Q: What is the target?

A: It is a bacterial antitoxin SocA-like Panacea domain-containing protein, or possibly one domain of it.

Q: The binder is an antibody Fv, with each chain numbered sequentially rather than by an antibody scheme.

The target sequence is: MNTAFQVADYFLHKASQEEDGSELISNLKLQKLIYYAQGFHLAMYGKPLFAEVIEAWTHGPVCPVLYHAKKQHKNEAVAPNPDFDASVFNKEQQDLLNEIYEVYGQFSAWKLRNLTHTESPWLDNIDSESNKVISHDDLKDYFKNQLN

The starting Fv is: VH: DVQLQESGPSLVKPSQTLSLTCSVTGDFSKYTDYSWIRKFPGNRLEYMGYVAFDGDPYYNPSLKSRISITRDTSKNQYYLDLNSVTTEDTATYYCANNLFKYWGQGTLVTVSA VL: DIVLTQSPATLSVTPGNSVSLSCRASQSIDKLLHWYQQKSHESPRLLIKYANRLVSGIPSRFSGSGSGTDFTLSINSVETEDFGMYFCQQQYSLPFTFGGGTKLEIK

The two are predicted to dock like this:
Amino acid sequence: MNTAFQVADYFLHKASQEEDGSELISNLKLQKLIYYAQGFHLAMYGKPLFAEVIEAWTHGPVCPVLYHAKKQHKNEAVAPNPDFDASVFNKEQQDLLNEIYEVYGQFSAWKLRNLTHTESPWLDNIDSESNKVISHDDLKDYFKNQLN
Amino acid sequence: DVQLQESGPSLVKPSQTLSLTCSVTGDFSKYTDYSWIRKFPGNRLEYMGYVAFDGDPYYNPSLKSRISITRDTSKNQYYLDLNSVTTEDTATYYCANNLFKYWGQGTLVTVSA
Amino acid sequence: DIVLTQSPATLSVTPGNSVSLSCRASQSIDKLLHWYQQKSHESPRLLIKYANRLVSGIPSRFSGSGSGTDFTLSINSVETEDFGMYFCQQQYSLPFTFGGGTKLEIK
Repeated sequence: MNTAFQVADYFLHKASQEEDGSELISNLKLQKLIYYAQGFHLAMYGKPLFAEVIEAWTHGPVCPVLYHAKKQHKNEAVAPNPDFDASVFNKEQQDLLNEIYEVYGQFSAWKLRNLTHTESPWLDNIDSESNKVISHDDLKDYFKNQLN
Repeated sequence: DVQLQESGPSLVKPSQTLSLTCSVTGDFSKYTDYSWIRKFPGNRLEYMGYVAFDGDPYYNPSLKSRISITRDTSKNQYYLDLNSVTTEDTATYYCANNLFKYWGQGTLVTVSA
Repeated sequence: DIVLTQSPATLSVTPGNSVSLSCRASQSIDKLLHWYQQKSHESPRLLIKYANRLVSGIPSRFSGSGSGTDFTLSINSVETEDFGMYFCQQQYSLPFTFGGGTKLEIK
């Protein structure tokens, strides 16, 4: 099982390889990309890609451990990890992460925030008393319906 | 239960600064933004801006040079400062949480010479 | 700014009848449209979030529909406590904006 940081590093690396050099990833956008990666991995393979929790926050799903580690770059670009190693992911995981980047990486952080606000994992957990954690079952149930 | 309450002056003179406080009581999420909204005579609502849980604000561009929204997390208080007011700033001022489910009762502020 | 146009400005209805209130956005806002009720001397009360999600504690006679630019708030069998102002609000882009409101009054 991988970490949320390894998944984030994968997306930051993908962004750094863009020929245009214009694809910058903010902390907020990064949170959305790893959320989609976790959700689809749970739906496709029945197990999490990483163990770190995702919570429902004001501007959508967030992995708090990753958020606080990257918060110096609120709406600004997050730097790629120079020690990045894609081999921590198997072939199927790399294919998934590439597909997530192709589909969701094209959107701004604000557009992704708007998308998550219409999806049940966020909607069903944003109003809970004190526990904002989006469970693996919530993610799996929603994202299974998104396959196809 | 979460409760929000606005406090501050009900009468302010033109060119002065309007300062309001939103006090929040009850158990509430620590990752919540708080907003200020005003309702003018004639029932027009205007979103003024927010302060995020980490202290970063957003301000409506229509107010940009005049408005400041800040917070004191230790007191669960949220502050609105509106500089250089005119009679056109006469309105009922509300604070609300980021989901707009909890609103204060509103406080009428009249700007008059 | 995204403009929200509510119609009609005033709607007169006999209690027990059903009504529909319209909100039209100047551009697509997906489903990020919310409905509020405001009675005299009260703060706004959130009724419907995200176009069609009924807020906990709101009577089931209230419902919402729409996506994109055209949205409707429906009240089945209006009760006397339902009279007041109704506002729509978009949260698609900043600044968030409100409609001009519809006054629901007794016929």

Where is the site?

A: It spans the target's loop residues W57, T58 and H59, nearby Y67, and a helical surface from W110 to D124 that leads into another loop. Every structure and outcome here is computed rather than measured, with each mutation judged by how a model rates the predicted interface. Each mutant is compared with its parent, the best design so far.

Q: What does VH D33N do?

A: It scores far below the parent. In CDR-H1, D33 lies against target T58 and hydrogen-bonds to H59. With asparagine, the Fv cannot be placed reliably on the target. Since the shape hardly changes, the negative charge or its hydrogen-bonding pattern probably matters.

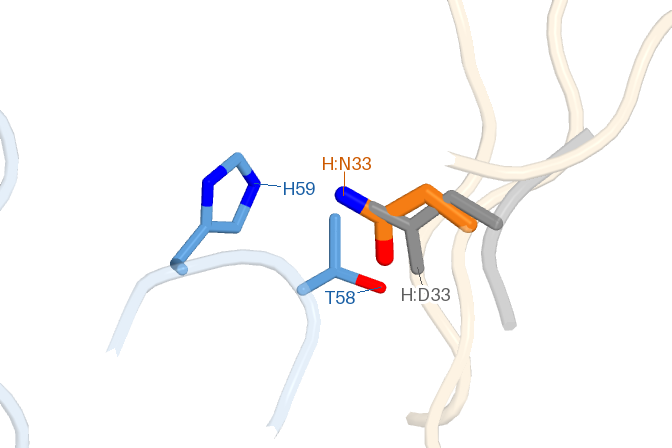
VH D33N is shown with the old side chain gray, the new one orange, and target T58 and H59 blue. In every panel, a dashed line is a polar contact in that particular model; the description keeps to bonds found in a majority of the models.

Q: What about VH T32L with VH D54S?

A: The pair scores below the parent. VH position 32 trades a faint touch on target T58 for faint ones on S128 and N131, while VH position 54 still grazes Y67. Elsewhere, new packing appears on target S128, but VH F53 leaves W57, salt bridges to target K74 and D127 disappear, and VH D1 nears the like-charged E129. Neither mutation can be blamed alone.

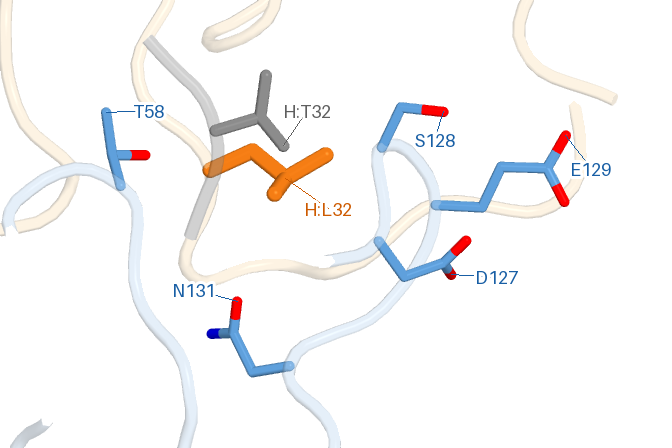
VH T32L appears with target T58, S128 and N131.

Q: And VH D54E with VL Y92D?

A: This mutant scores about level with the parent, which stays. The longer VH E54 reaches target Y67 to pack and hydrogen-bond, and VL L32 gains target T118, but VH D56 loses its salt bridge to K74. VL position 92 keeps its hydrogen bonds to target W110 and N114, plausibly because they use its backbone.

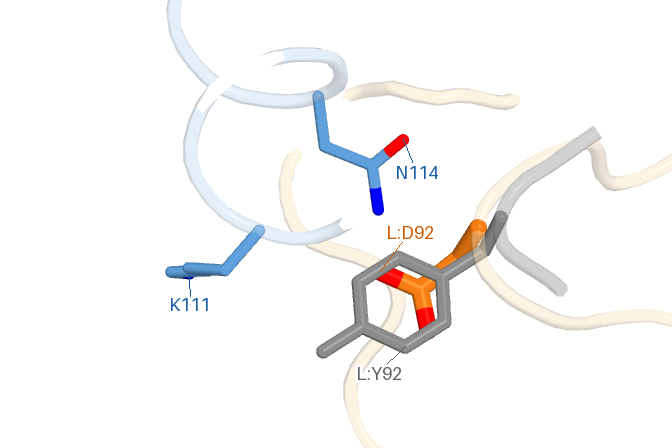
VL Y92D is drawn with target K111 and N114.

Q: How does VL Y50L fare?

A: It falls far below the parent. This CDR-L2 tyrosine hydrogen-bonds to target H117 and rests against H117, W122 and L123. Leucine has neither the ring nor the hydroxyl, and no dependable arrangement of the complex emerges.

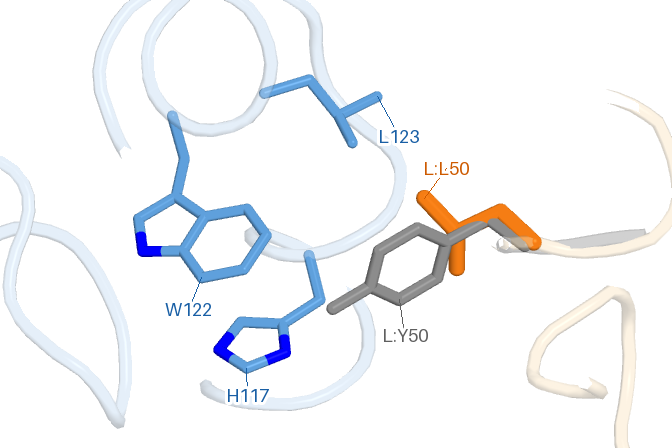
VL Y50L is shown beside target H117, W122 and L123.

Q: What happens with VH F53Q?

A: The mutant scores far below the parent. F53, in CDR-H2, sits against target W57 and Y67, whereas glutamine finds no lasting partner. The salt bridge from VH D56 to target K74 also goes. A flexible polar chain seems a poor substitute between aromatic rings.

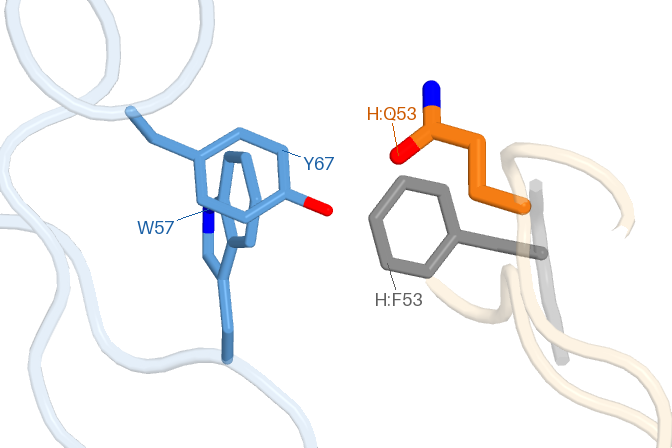
VH F53Q appears with target W57 and Y67.

Q: And VH Y31V?

A: That lands far below the parent too. Y31, in CDR-H1, leans on target W57 and makes a backbone hydrogen bond to T58. Valine only brushes T58, and is probably too short to cover the tryptophan.

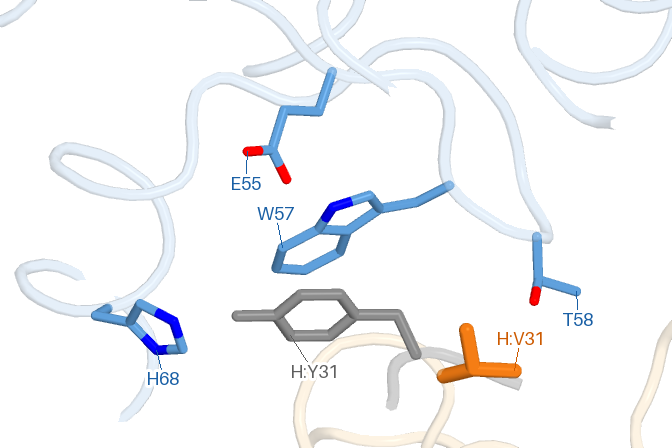
VH Y31V is drawn with target W57, T58 and H68.

Q: What about VH D54Y with VL L32H?

A: Together they score above the parent, and both are carried forward. VH Y54 packs against target Y67, which aspartate only grazes. In CDR-L1, H32 keeps leucine's contact with target N114, adds a hydrogen bond to its backbone and reaches T118. Meanwhile VH F53 loses target Y67, and VH D56 its bridge to K74. The new rings may fill the interface better, but their contributions cannot be separated.

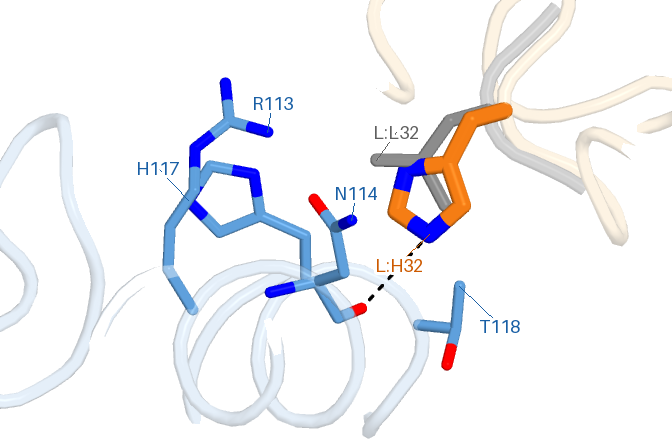
VL L32H is shown with target N114 and T118.

Q: What does VH S29D do?

A: It scores above the parent and replaces it. Serine at this CDR-H1 position has no consistent contact, while aspartate forms a salt bridge with target K132. VH Y31 also gains packing on target H68. The added charge pair is a likely reason for the gain.

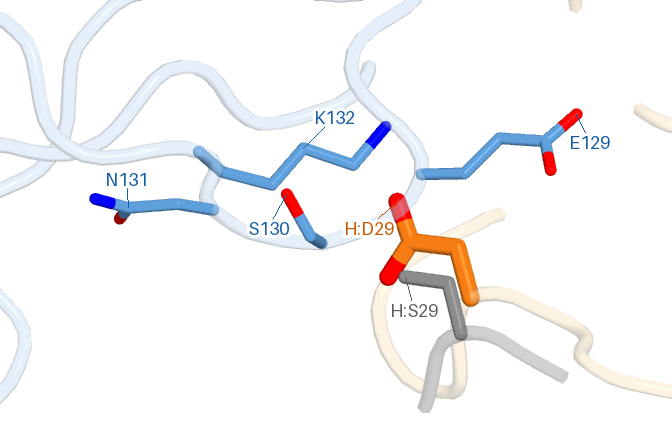
VH S29D appears with target E129 and K132.

Q: How about VL R53L with VL Y92H?

A: This pair scores far below the parent. VL R53 lies on target L123 and pairs with D124, while VL Y92 makes backbone hydrogen bonds to W110 and N114. The mutant's placement is too uncertain to read contacts from. Losing the salt bridge is a plausible cause, but the histidine could contribute.

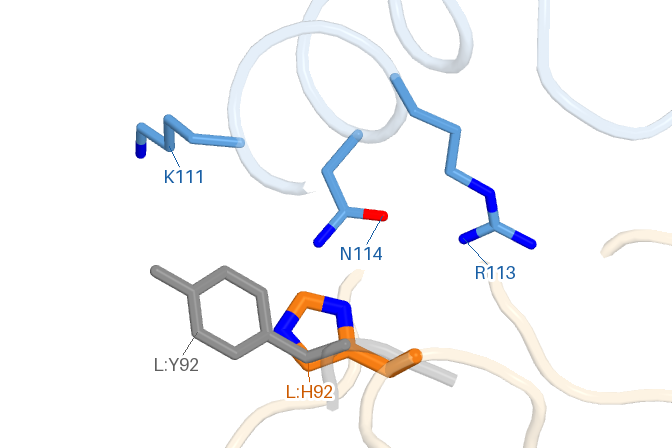
VL Y92H is drawn with target K111, R113 and N114.

Q: And VH F53N?

A: It comes in below the parent. Asparagine exchanges the ring's packing on target W57 and Y67 for a backbone hydrogen bond to Y67, and VH D56 gains a hydrogen bond to target N75. These polar links apparently do not repay the lost aromatic surface.

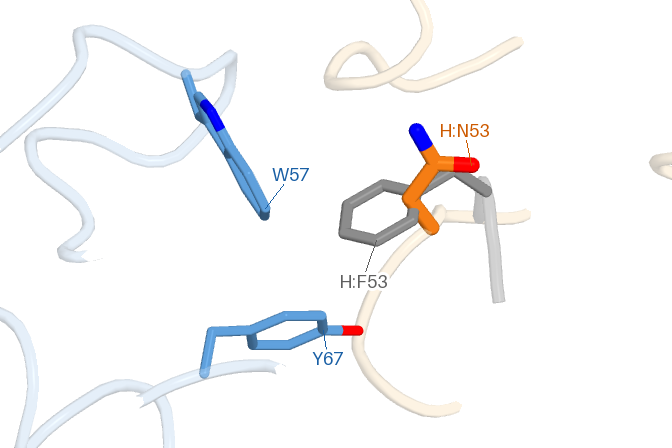
VH F53N is shown beside target W57 and Y67.

Q: What comes of VH L99I?

A: The mutant scores below the parent. L99, in CDR-H3, nestles against target T58, W122 and I126, but isoleucine only skims W122 and D127. Both are hydrophobic and equal in size, so branching nearer the backbone probably spoils the fit.

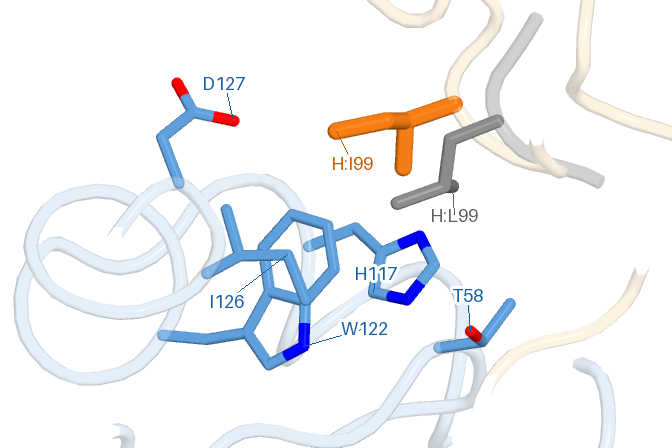
VH L99I appears with target T58, W122, I126 and D127.

Q: What about VL K31L?

A: Scoring above the parent, it becomes the new one. Lysine at this CDR-L1 position has no stable partner, whereas leucine settles against target T118, whose methyl group may suit a nonpolar neighbour. The gain comes even though VH Y54 leaves target Y67 and VL Q91 loses its backbone hydrogen bond to R113.

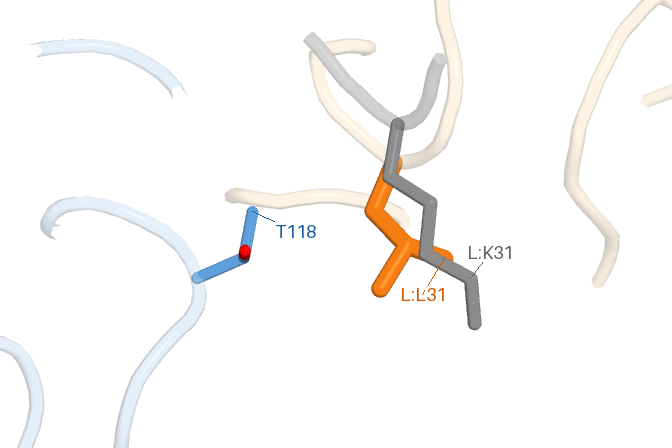
VL K31L is drawn with target T118.

Q: How does VH Y54F do?

A: It scores below the parent. The tyrosine now lies against target L28 and N75, while phenylalanine moves to Y67. Neighbouring VH F53 loses its packing on target W57, H59 and Y67, although VL Q91 regains its bond to R113. The hydroxyl may favor a ring position that leaves room for F53.

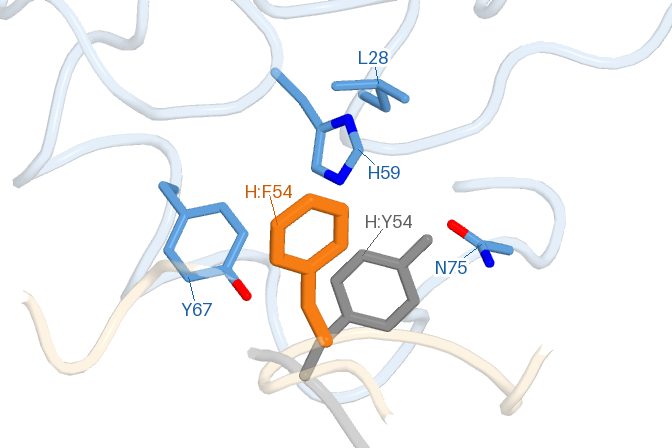
VH Y54F is shown with target L28, Y67 and N75.

Q: And VH F53R?

A: The result is far below the parent. Phenylalanine fits against target W57, H59 and Y67, but arginine holds no persistent contact. With glutamine and asparagine also losing, this patch appears to prefer a nonpolar ring to a polar or charged chain.

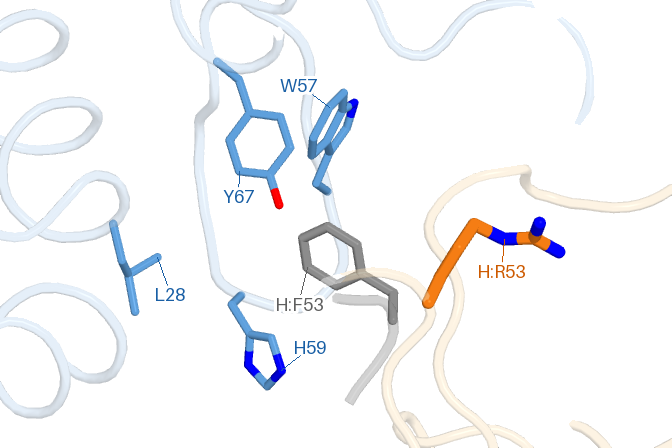
VH F53R appears with target W57, H59 and Y67.

Q: What about VH D56V with VL R53S?

A: They score far below the parent. VH position 56 only grazes target N75 either way, while serine at VL position 53 gives up both the packing on L123 and the salt bridge to D124. That points toward the arginine, though no mutant changes it alone.

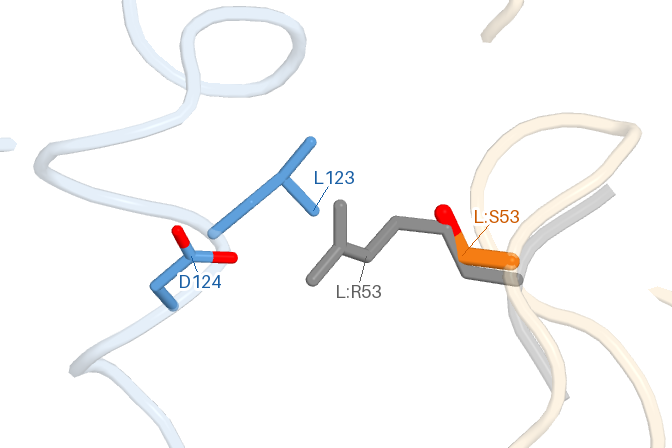
VL R53S is drawn with target L123 and D124.

Q: What does VL F96L do?

A: It drops the design far below the parent. F96, in CDR-L3, presses against target W110, which leucine scarcely reaches. The broad tryptophan seems to need the reach and flat face of a ring.

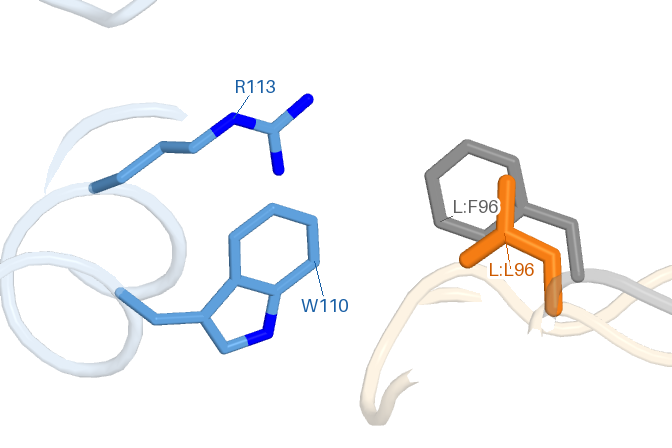
VL F96L is shown with target W110 and R113.

Q: How does VL Y50L fare on the current parent?

A: Again it scores far below. Leucine keeps contact with target L123 but loses W122 and H117, including the hydrogen bond. VH D33 and F53 lose packing on target H59, and F53 on W57. VH Y54 gains target W57 and Y67, and VL D30 a salt bridge to K111, but these evidently do not compensate.

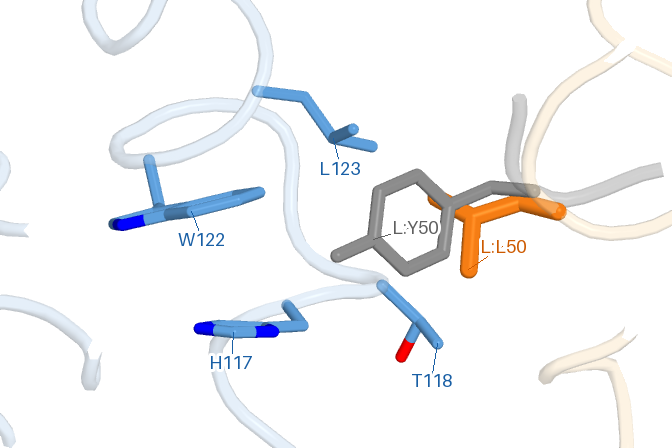
VL Y50L appears with target H117, W122 and L123.

Q: Which design is best overall?

A: It carries VH S29D and D54Y with VL K31L and L32H. It scores far above the start and its interface is predicted with confidence, though real binding is unknown.

Its sequence is: VH: DVQLQESGPSLVKPSQTLSLTCSVTGDFDKYTDYSWIRKFPGNRLEYMGYVAFYGDPYYNPSLKSRISITRDTSKNQYYLDLNSVTTEDTATYYCANNLFKYWGQGTLVTVSA VL: DIVLTQSPATLSVTPGNSVSLSCRASQSIDLHLHWYQQKSHESPRLLIKYANRLVSGIPSRFSGSGSGTDFTLSINSVETEDFGMYFCQQQYSLPFTFGGGTKLEIK

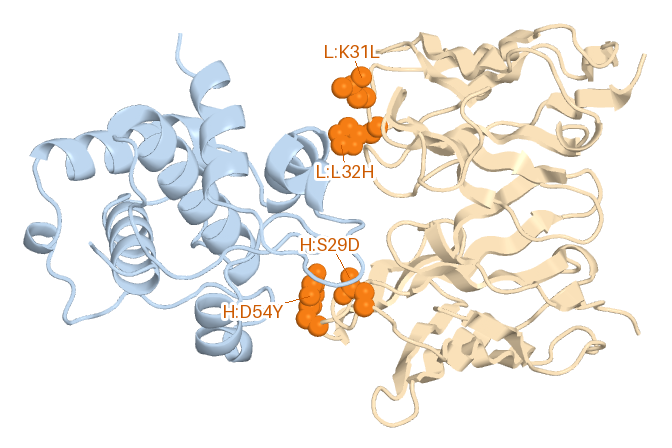
The whole final complex shows the target pale blue, the binder pale orange, and side chains that differ from the start as orange spheres.

Q: What does this target want from a binder?

A: The predictions favor aromatic side chains against the target's own rings: VH Y31 on W57, VH F53 among W57, H59 and Y67, VL Y50 on H117 and W122, and VL F96 on W110. They also favor leucine at VH 99 against target W122 and at VL 31 against T118.

Around that packing, they favor aspartate at VH 33 for target H59 and at VH 29 for K132, and probably arginine at VL 53 for D124. Tyrosine is preferred to phenylalanine at VH 54, while histidine at VL 32 has support only as part of a pair.

They argue against replacing the central rings with aliphatic or polar chains, and against assuming that a similar residue is safe: even VH D33N, L99I and Y54F score below their parents.